Scientist: One lysine stands out at this site, a positive charge on a surface crowded with acids. The target is an N-acetyltransferase domain-containing protein from Flavobacteriales, and the binder is a nanobody. Here are the sequences, with residues numbered sequentially along each chain, not by an antibody scheme.
Target: MIYLRNLTIDDFDYLNSVENNKSFWKYSYQNKNYSKEDLIKFIYDSQLPLEQTNQIRFVICKTETDEPLGFIDLFEINFTKSQAGISILISNSENRSRGYGKLSVKKICEYARKELKIKNLYCNISIDNILSLNFFKSVGFKEISKNNNLYVSSIDNHQESIIQMKCI
Starting nanobody: QVQLQESGGGLVQPGGSLRLSCAASGFTISSHVLRWYRQAPGEEREFVAFINKFGDDINYADSVKGRFTISRDNGKNTLYLQMNSLKPEDTAVYFCVASLTPKKKSWGQGTQVTVSS
That lysine is the target's Lys107. What faces it and its neighbors?

Colleague: The nanobody's second loop, CDR2, reaches Lys107, while CDR1 and CDR3 cover more acidic ground around the target's Asp66, Asp10 and Asp13. Both the complexes and the binding outcomes we discuss are computed predictions, not measurements.

Scientist: Take the first variant, with two CDR2 mutations: Phe54 to Ile and Asn59 to Gln. In the starting design, Phe54 has no steady target contact, and Asn59 rests against the target's Thr63. What happens?

Colleague: This variant is expected to be a far stronger binder, so it becomes the current lead. Gln59 now hydrogen-bonds to Thr63 and to the backbone of Ile2, and lies against Met1 and Thr63. Binder Phe47 also gains contact with Met1 and Thr63. Ile54 still touches nothing steadily. The longer amide probably reaches more partners, though the paired mutations can't be separated here.

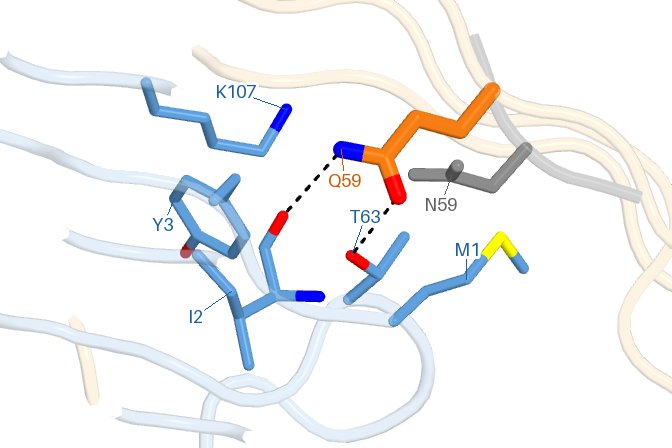
Asn59 to Gln in close-up, with the old side chain gray, the new one orange, and the target's Met1, Ile2, Tyr3, Thr63 and Lys107 blue. Each close-up shows one of several predicted models, with close polar atoms joined by dashes; a bond that most other predictions lack is treated as absent in the text.

Scientist: On that lead, consider Gly55 to Met, also in CDR2. The glycine has no steady contact with the target. Does a side chain matter there?

Colleague: The variant is predicted to be a stronger binder, and it takes over as the current lead. Met55 settles against the target's Leu4, Phe58, Lys107 and Tyr111, and neighboring Ile54 now meets Arg5. A likely reason is that a greasy side chain covers nonpolar surface that glycine leaves bare.

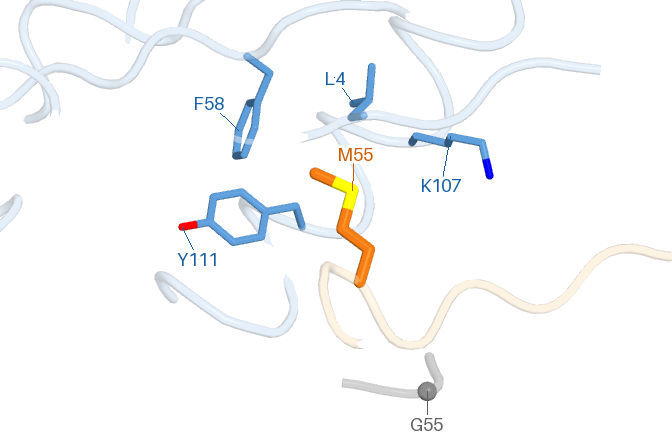
Gly55 to Met in close-up, with the target's Leu4, Phe58, Lys107 and Tyr111.

Scientist: Next is Asp57 to Tyr, further along CDR2. Asp57 is the residue that forms a salt bridge with the target's Lys107. What does the ring do?

Colleague: It makes for a far weaker expected binder, and the lead stays as it was. Tyr57 finds no steady contact, and the salt bridge is gone. Tyrosine carries no negative charge to offer the lysine, which plausibly explains much of the loss.

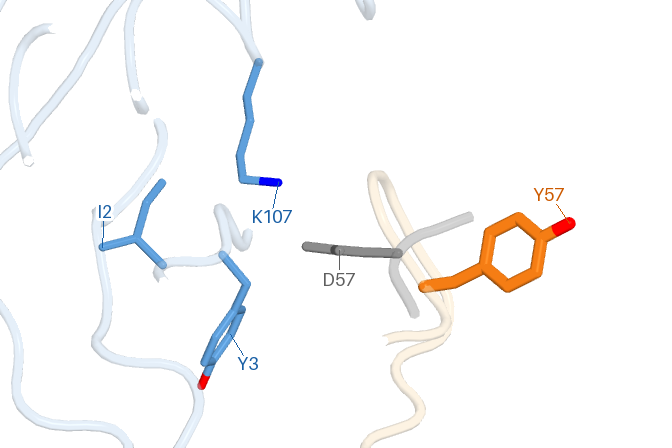
Asp57 to Tyr in close-up, with the target's Ile2, Tyr3 and Lys107.

Scientist: Now two mutations together: Val33 to Pro in CDR1 and Met55 to Gly in CDR2. Val33 leans on the target's Tyr3, and Met55 covers Leu4, Phe58, Lys107 and Tyr111.

Colleague: Together they are expected to give a weaker binder, so neither is carried forward. Pro33 still meets Tyr3, but Gly55 touches nothing steadily, and Ile54 loses Arg5. Losing the methionine's nonpolar cover fits the drop, although the proline may contribute too.

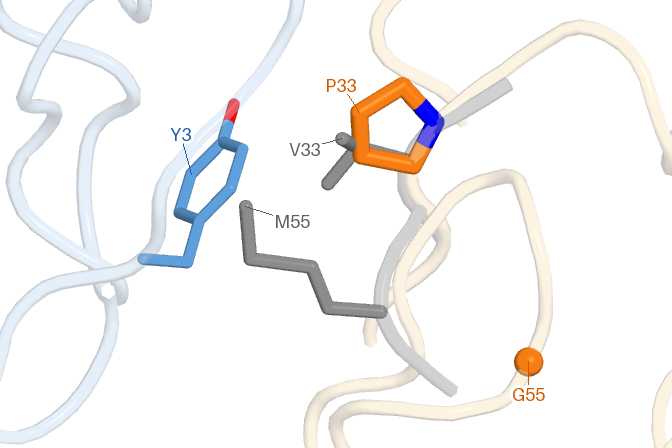
Met55 to Gly and Val33 to Pro in close-up, with the target's Tyr3.

Scientist: What about Phe50 to Tyr in CDR2? Phe50 sits against the target's Tyr3 and Thr63, and this mutation adds just a hydroxyl.

Colleague: Even so, the prediction is a far weaker binder, and the lead is unchanged. Tyr50 keeps both neighbors, while Lys105 in CDR3 loses its hydrogen bond to the backbone of Thr65. The added polar group may be poorly accommodated, but the contacts don't account for so large a fall.

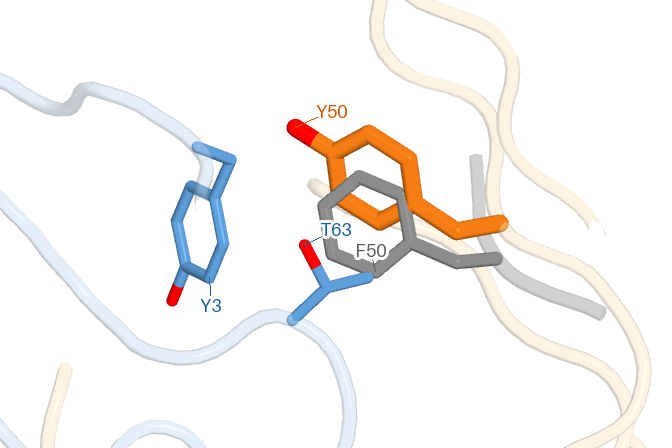
Phe50 to Tyr in close-up, with the target's Tyr3 and Thr63.

Scientist: Another pair: Asp57 to Leu in CDR2 and Ser99 to Thr in CDR3. Asp57 holds its salt bridge with Lys107, and Ser99 hydrogen-bonds to the target's Asp66.

Colleague: This variant, too, is expected to be a far weaker binder, and it is dropped. The model doesn't place it reliably, so there are no new contacts to interpret. Leucine, like tyrosine, can't supply the charge that Lys107 meets in the lead. The part played by Thr99 remains unknown.

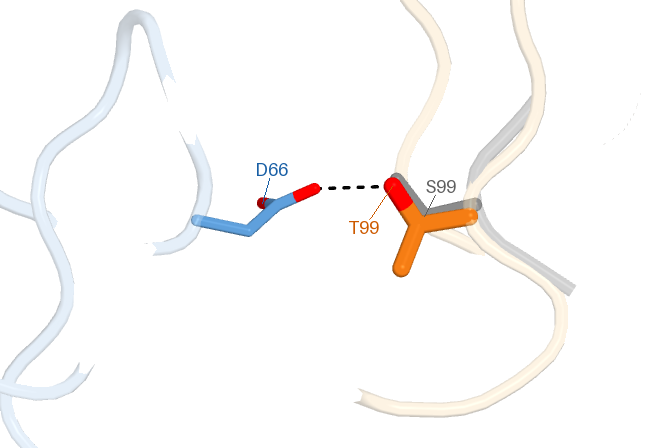
Ser99 to Thr in close-up, with the target's Asp66.

Scientist: Then Val33 to Phe in CDR1 with Asn52 to Tyr in CDR2. Val33 leans on Tyr3, and Asn52 only grazes the target's Tyr3 and Leu4. Do larger rings help?

Colleague: Not by this prediction, which is for a far weaker binder; the lead stands. Phe33 reaches both Tyr3 and Arg5, yet Tyr52 merely skims Leu4, and Ile54 gives up Arg5. The added bulk may disturb the fit, but the pair doesn't show which ring is responsible.

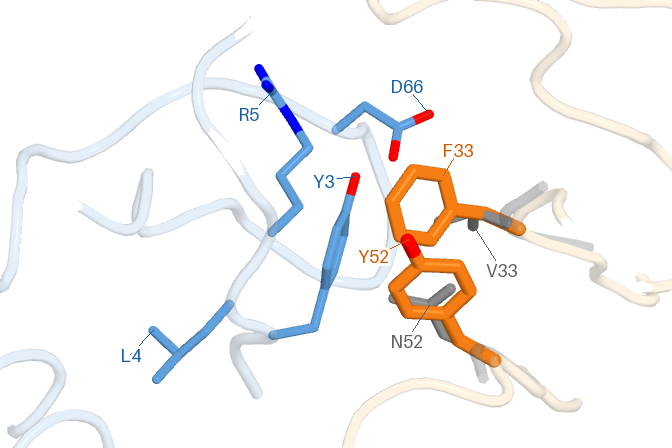
Val33 to Phe and Asn52 to Tyr in close-up, with the target's Tyr3, Leu4, Arg5 and Asp66.

Scientist: Consider Gln59 to Asn by itself. In the lead, Gln59 bonds to Thr63 and the backbone of Ile2, and rests against Met1 and Thr63. Asparagine has the same amide on a shorter chain.

Colleague: That variant is expected to be a far weaker binder, so Gln59 stays. Asn59 has only light contact with Met1, Ile2 and Thr63, and Phe47 loses Met1. Asn52 gains a hydrogen bond to Leu4's backbone and Ile54 meets Phe58, without rescuing the prediction. Length seems to matter here, and this single mutation ties much of the first variant's gain to Gln59.

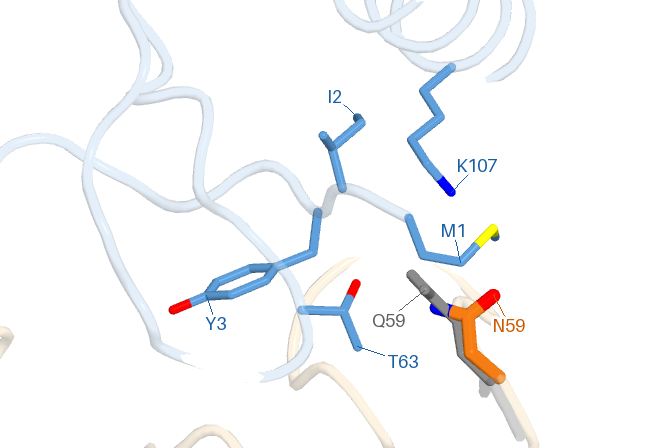
Gln59 to Asn in close-up, with the target's Met1, Ile2, Tyr3, Thr63 and Lys107.

Scientist: Two more in CDR2: Ile54 to Glu and Asp57 to Phe. Ile54 rests against the target's Arg5, and Asp57 pairs with Lys107.

Colleague: The pair is predicted to bind far more weakly, and the lead holds. The modelled placement is again unreliable, so whether Glu54 pairs with Arg5 can't be read from it. Phenylalanine removes the charge facing Lys107, as tyrosine and leucine do, which probably hurts. The effect of Glu54 isn't isolated.

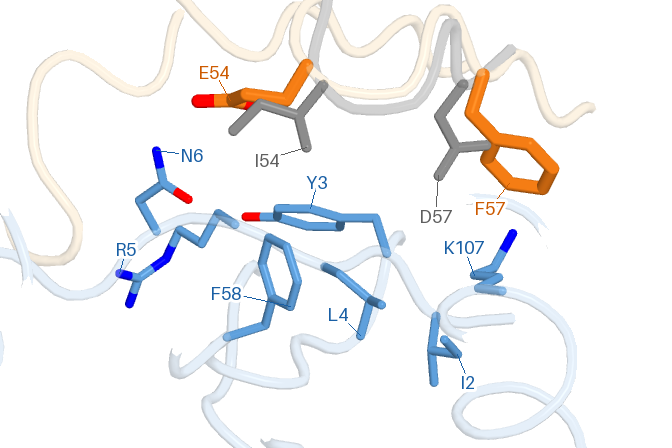
Ile54 to Glu and Asp57 to Phe in close-up, with the target's Ile2, Tyr3, Leu4, Arg5, Asn6, Phe58 and Lys107.

Scientist: Here is Gln59 to Val in CDR2 with Pro102 to Trp in CDR3. Gln59 has the contacts we've covered, and Pro102 sits against the target's Arg5 and Asp10.

Colleague: The expectation is a far weaker binder, and neither mutation is kept. Val59 touches Met1 and Thr63 only lightly, and Phe47 loses Met1, Thr63 and Glu64. Trp102 does gain a hydrogen bond to Asp10's backbone and contact with Pro68. Valine's side chain can't hydrogen-bond, a plausible part of the loss, but the tryptophan may matter as well.

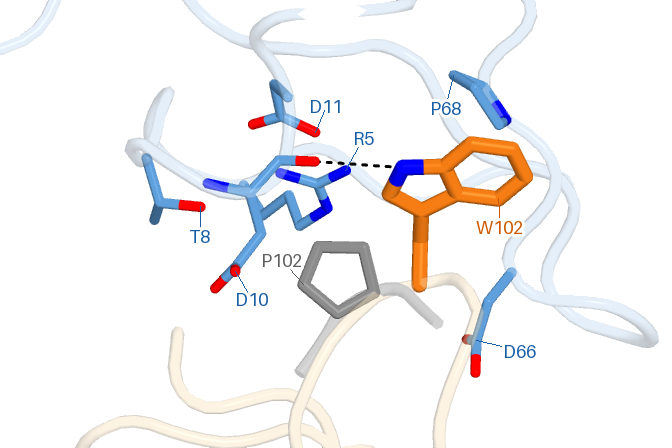
Pro102 to Trp in close-up, with the target's Arg5, Thr8, Asp10, Asp11, Asp66 and Pro68.

Scientist: And Arg35 to Lys in CDR1 with Asn52 to Gln in CDR2? Arg35 forms a salt bridge with Asp66 and a hydrogen bond to Thr63's backbone; Asn52 still only grazes Tyr3 and Leu4.

Colleague: This one is expected to be a stronger binder and becomes the current lead. Lys35 preserves both of arginine's interactions, and Gln52 hydrogen-bonds to Leu4's backbone. In CDR3, Thr101 bonds to Asp10, Pro102 meets Thr8, and Lys103 meets Asp10, while Ser99 and Lys105 lose hydrogen bonds to Asp66 and Thr65's backbone. Keeping the positive charge near Asp66 fits the result, but the pair shares the credit.

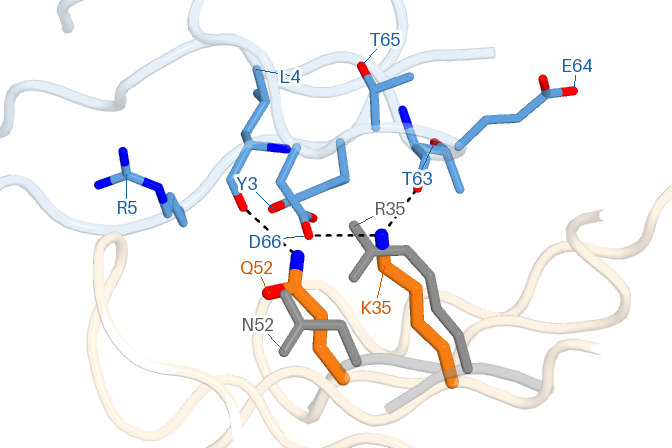
Arg35 to Lys and Asn52 to Gln in close-up, with the target's Tyr3, Leu4, Arg5, Thr63, Glu64, Thr65 and Asp66.

Scientist: On this lead, take Pro102 to Asp in CDR3. The proline now touches Arg5, Thr8 and Asp10. What does an acid do there?

Colleague: It is expected to be about as strong a binder as the lead, which therefore stays. Asp102 shifts to Asp66, Glu67 and Pro68. Lys104 gains a salt bridge with Asp10 and Ser99 a hydrogen bond to Asp66, while Lys103 loses its salt bridge with Asp13 and Thr101 its bond to Asp10. An acid beside acids looks unfavorable, but the other gains may offset it.

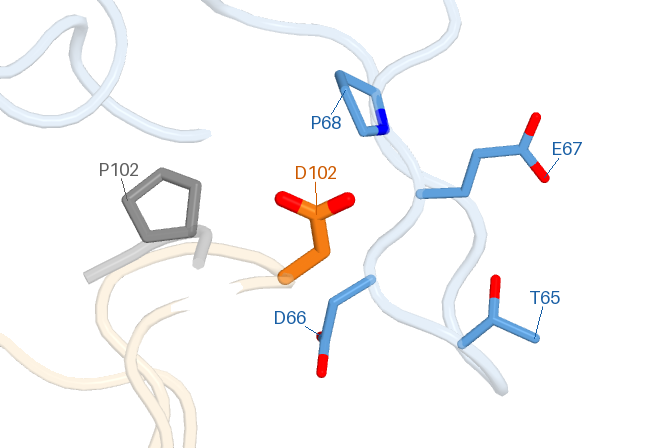
Pro102 to Asp in close-up, with the target's Thr65, Asp66, Glu67 and Pro68.

Scientist: Two CDR3 mutations next: Ser99 to Arg and Lys105 to Tyr. Ser99 makes slight contact with Asp66, and Lys105 now forms a salt bridge with it.

Colleague: No real change in binding is predicted, and the lead remains. Arg99 takes up a salt bridge with Asp66 and a hydrogen bond to Tyr3, but lies near the like charge of Arg5. Tyr105 keeps a hydrogen bond to Asp66. One positive charge seems to stand in for the other, which would explain the even result.

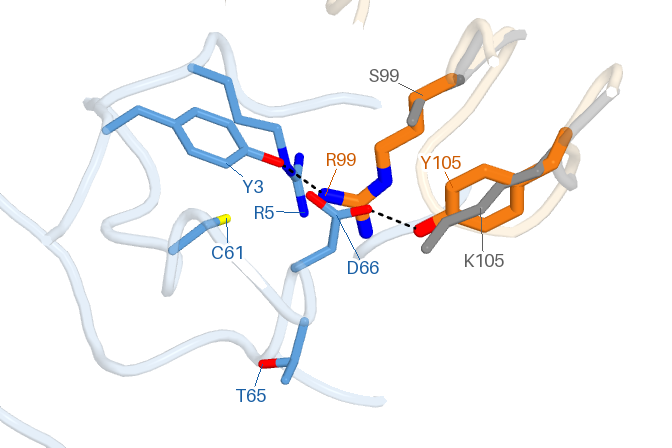
Ser99 to Arg and Lys105 to Tyr in close-up, with the target's Tyr3, Arg5, Cys61, Thr65 and Asp66.

Scientist: Now Ile54 to Tyr in CDR2 with Ser99 to Gln in CDR3. Ile54 rests against Arg5, and Ser99 has its slight contact with Asp66.

Colleague: The variant is expected to be a weaker binder, so the lead is kept. That's despite Tyr54 hydrogen-bonding to Asn6 and meeting Phe58 and Tyr111, and Gln99 hydrogen-bonding to Tyr3. Ile54's contact with Arg5 is lost, but the listed contacts don't really explain the decline.

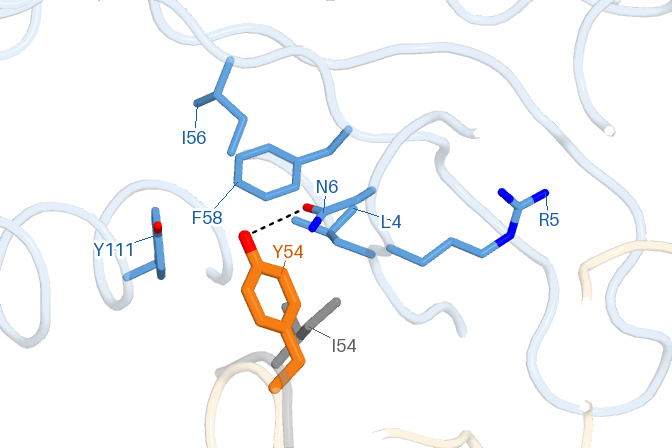
Ile54 to Tyr in close-up, with the target's Leu4, Arg5, Asn6, Ile56, Phe58 and Tyr111.

Scientist: What about Ser99 to Lys with Thr101 to Val, both in CDR3? Ser99 is as before, and Thr101 hydrogen-bonds to Asp10.

Colleague: Weaker binding is predicted here as well, and the lead is retained. Lys99 lies against Asp66 and Val101 against Asp10, but Pro102 loses Thr8 and Lys103 loses its packing against Asp10. Valine can't replace threonine's hydrogen bond, a possible contributor. That can't be the whole story, since the Asp102 variant also loses that bond and holds level.

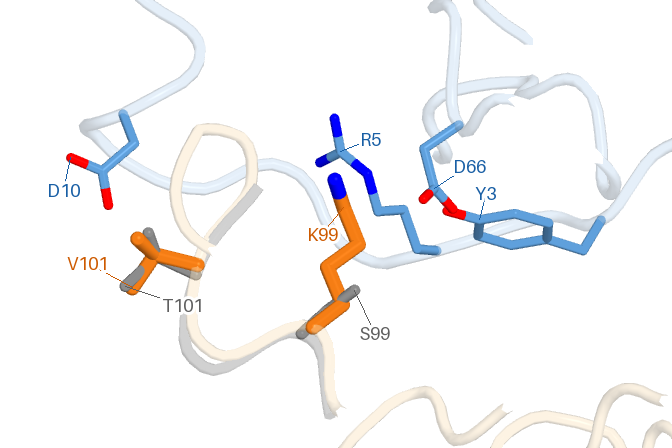
Ser99 to Lys and Thr101 to Val in close-up, with the target's Tyr3, Arg5, Asp10 and Asp66.

Scientist: So which design is the overall best, and what does it carry?

Colleague: It's the Lys35 and Gln52 variant, which also carries Ile54, Met55 and Gln59. It is expected to be a far stronger binder than the starting design.
Final nanobody: QVQLQESGGGLVQPGGSLRLSCAASGFTISSHVLKWYRQAPGEEREFVAFIQKIMDDIQYADSVKGRFTISRDNGKNTLYLQMNSLKPEDTAVYFCVASLTPKKKSWGQGTQVTVSS

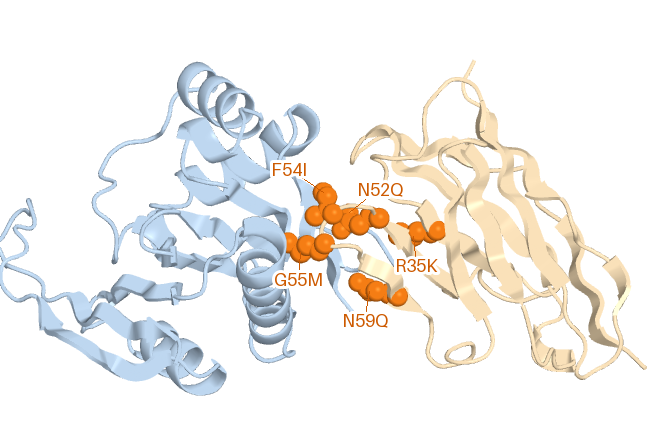
The whole final complex, with the target pale blue, the binder pale orange, and the side chains that differ from the start shown as orange spheres.

Scientist: What, then, does this target want from a binder?

Colleague: The predictions favor a CDR2 that matches each patch it meets. Position 57 needs a negative charge for Lys107; every uncharged replacement is predicted to be far weaker, though only tyrosine is tested alone. Position 59 wants glutamine's length and its amide, since asparagine alone falls far short. Position 55 favors a nonpolar side chain such as methionine over the nonpolar patch around Leu4 and Phe58. Phenylalanine at 50 is best left without a hydroxyl.

Scientist: And the acidic side?

Colleague: There, a positive charge at 35 suits Asp66, and lysine serves at least as well as arginine in the one pair that swaps them. Glutamine at 52 comes from that same pair, so its share is uncertain. Val33 is best kept, with the caution that its replacements appear only in pairs. CDR3 looks more tolerant: Asp102, or Arg99 with Tyr105, roughly holds level, but neither improves on the lead. Above all, avoid stripping the charge at 57 or shortening the side chain at 59.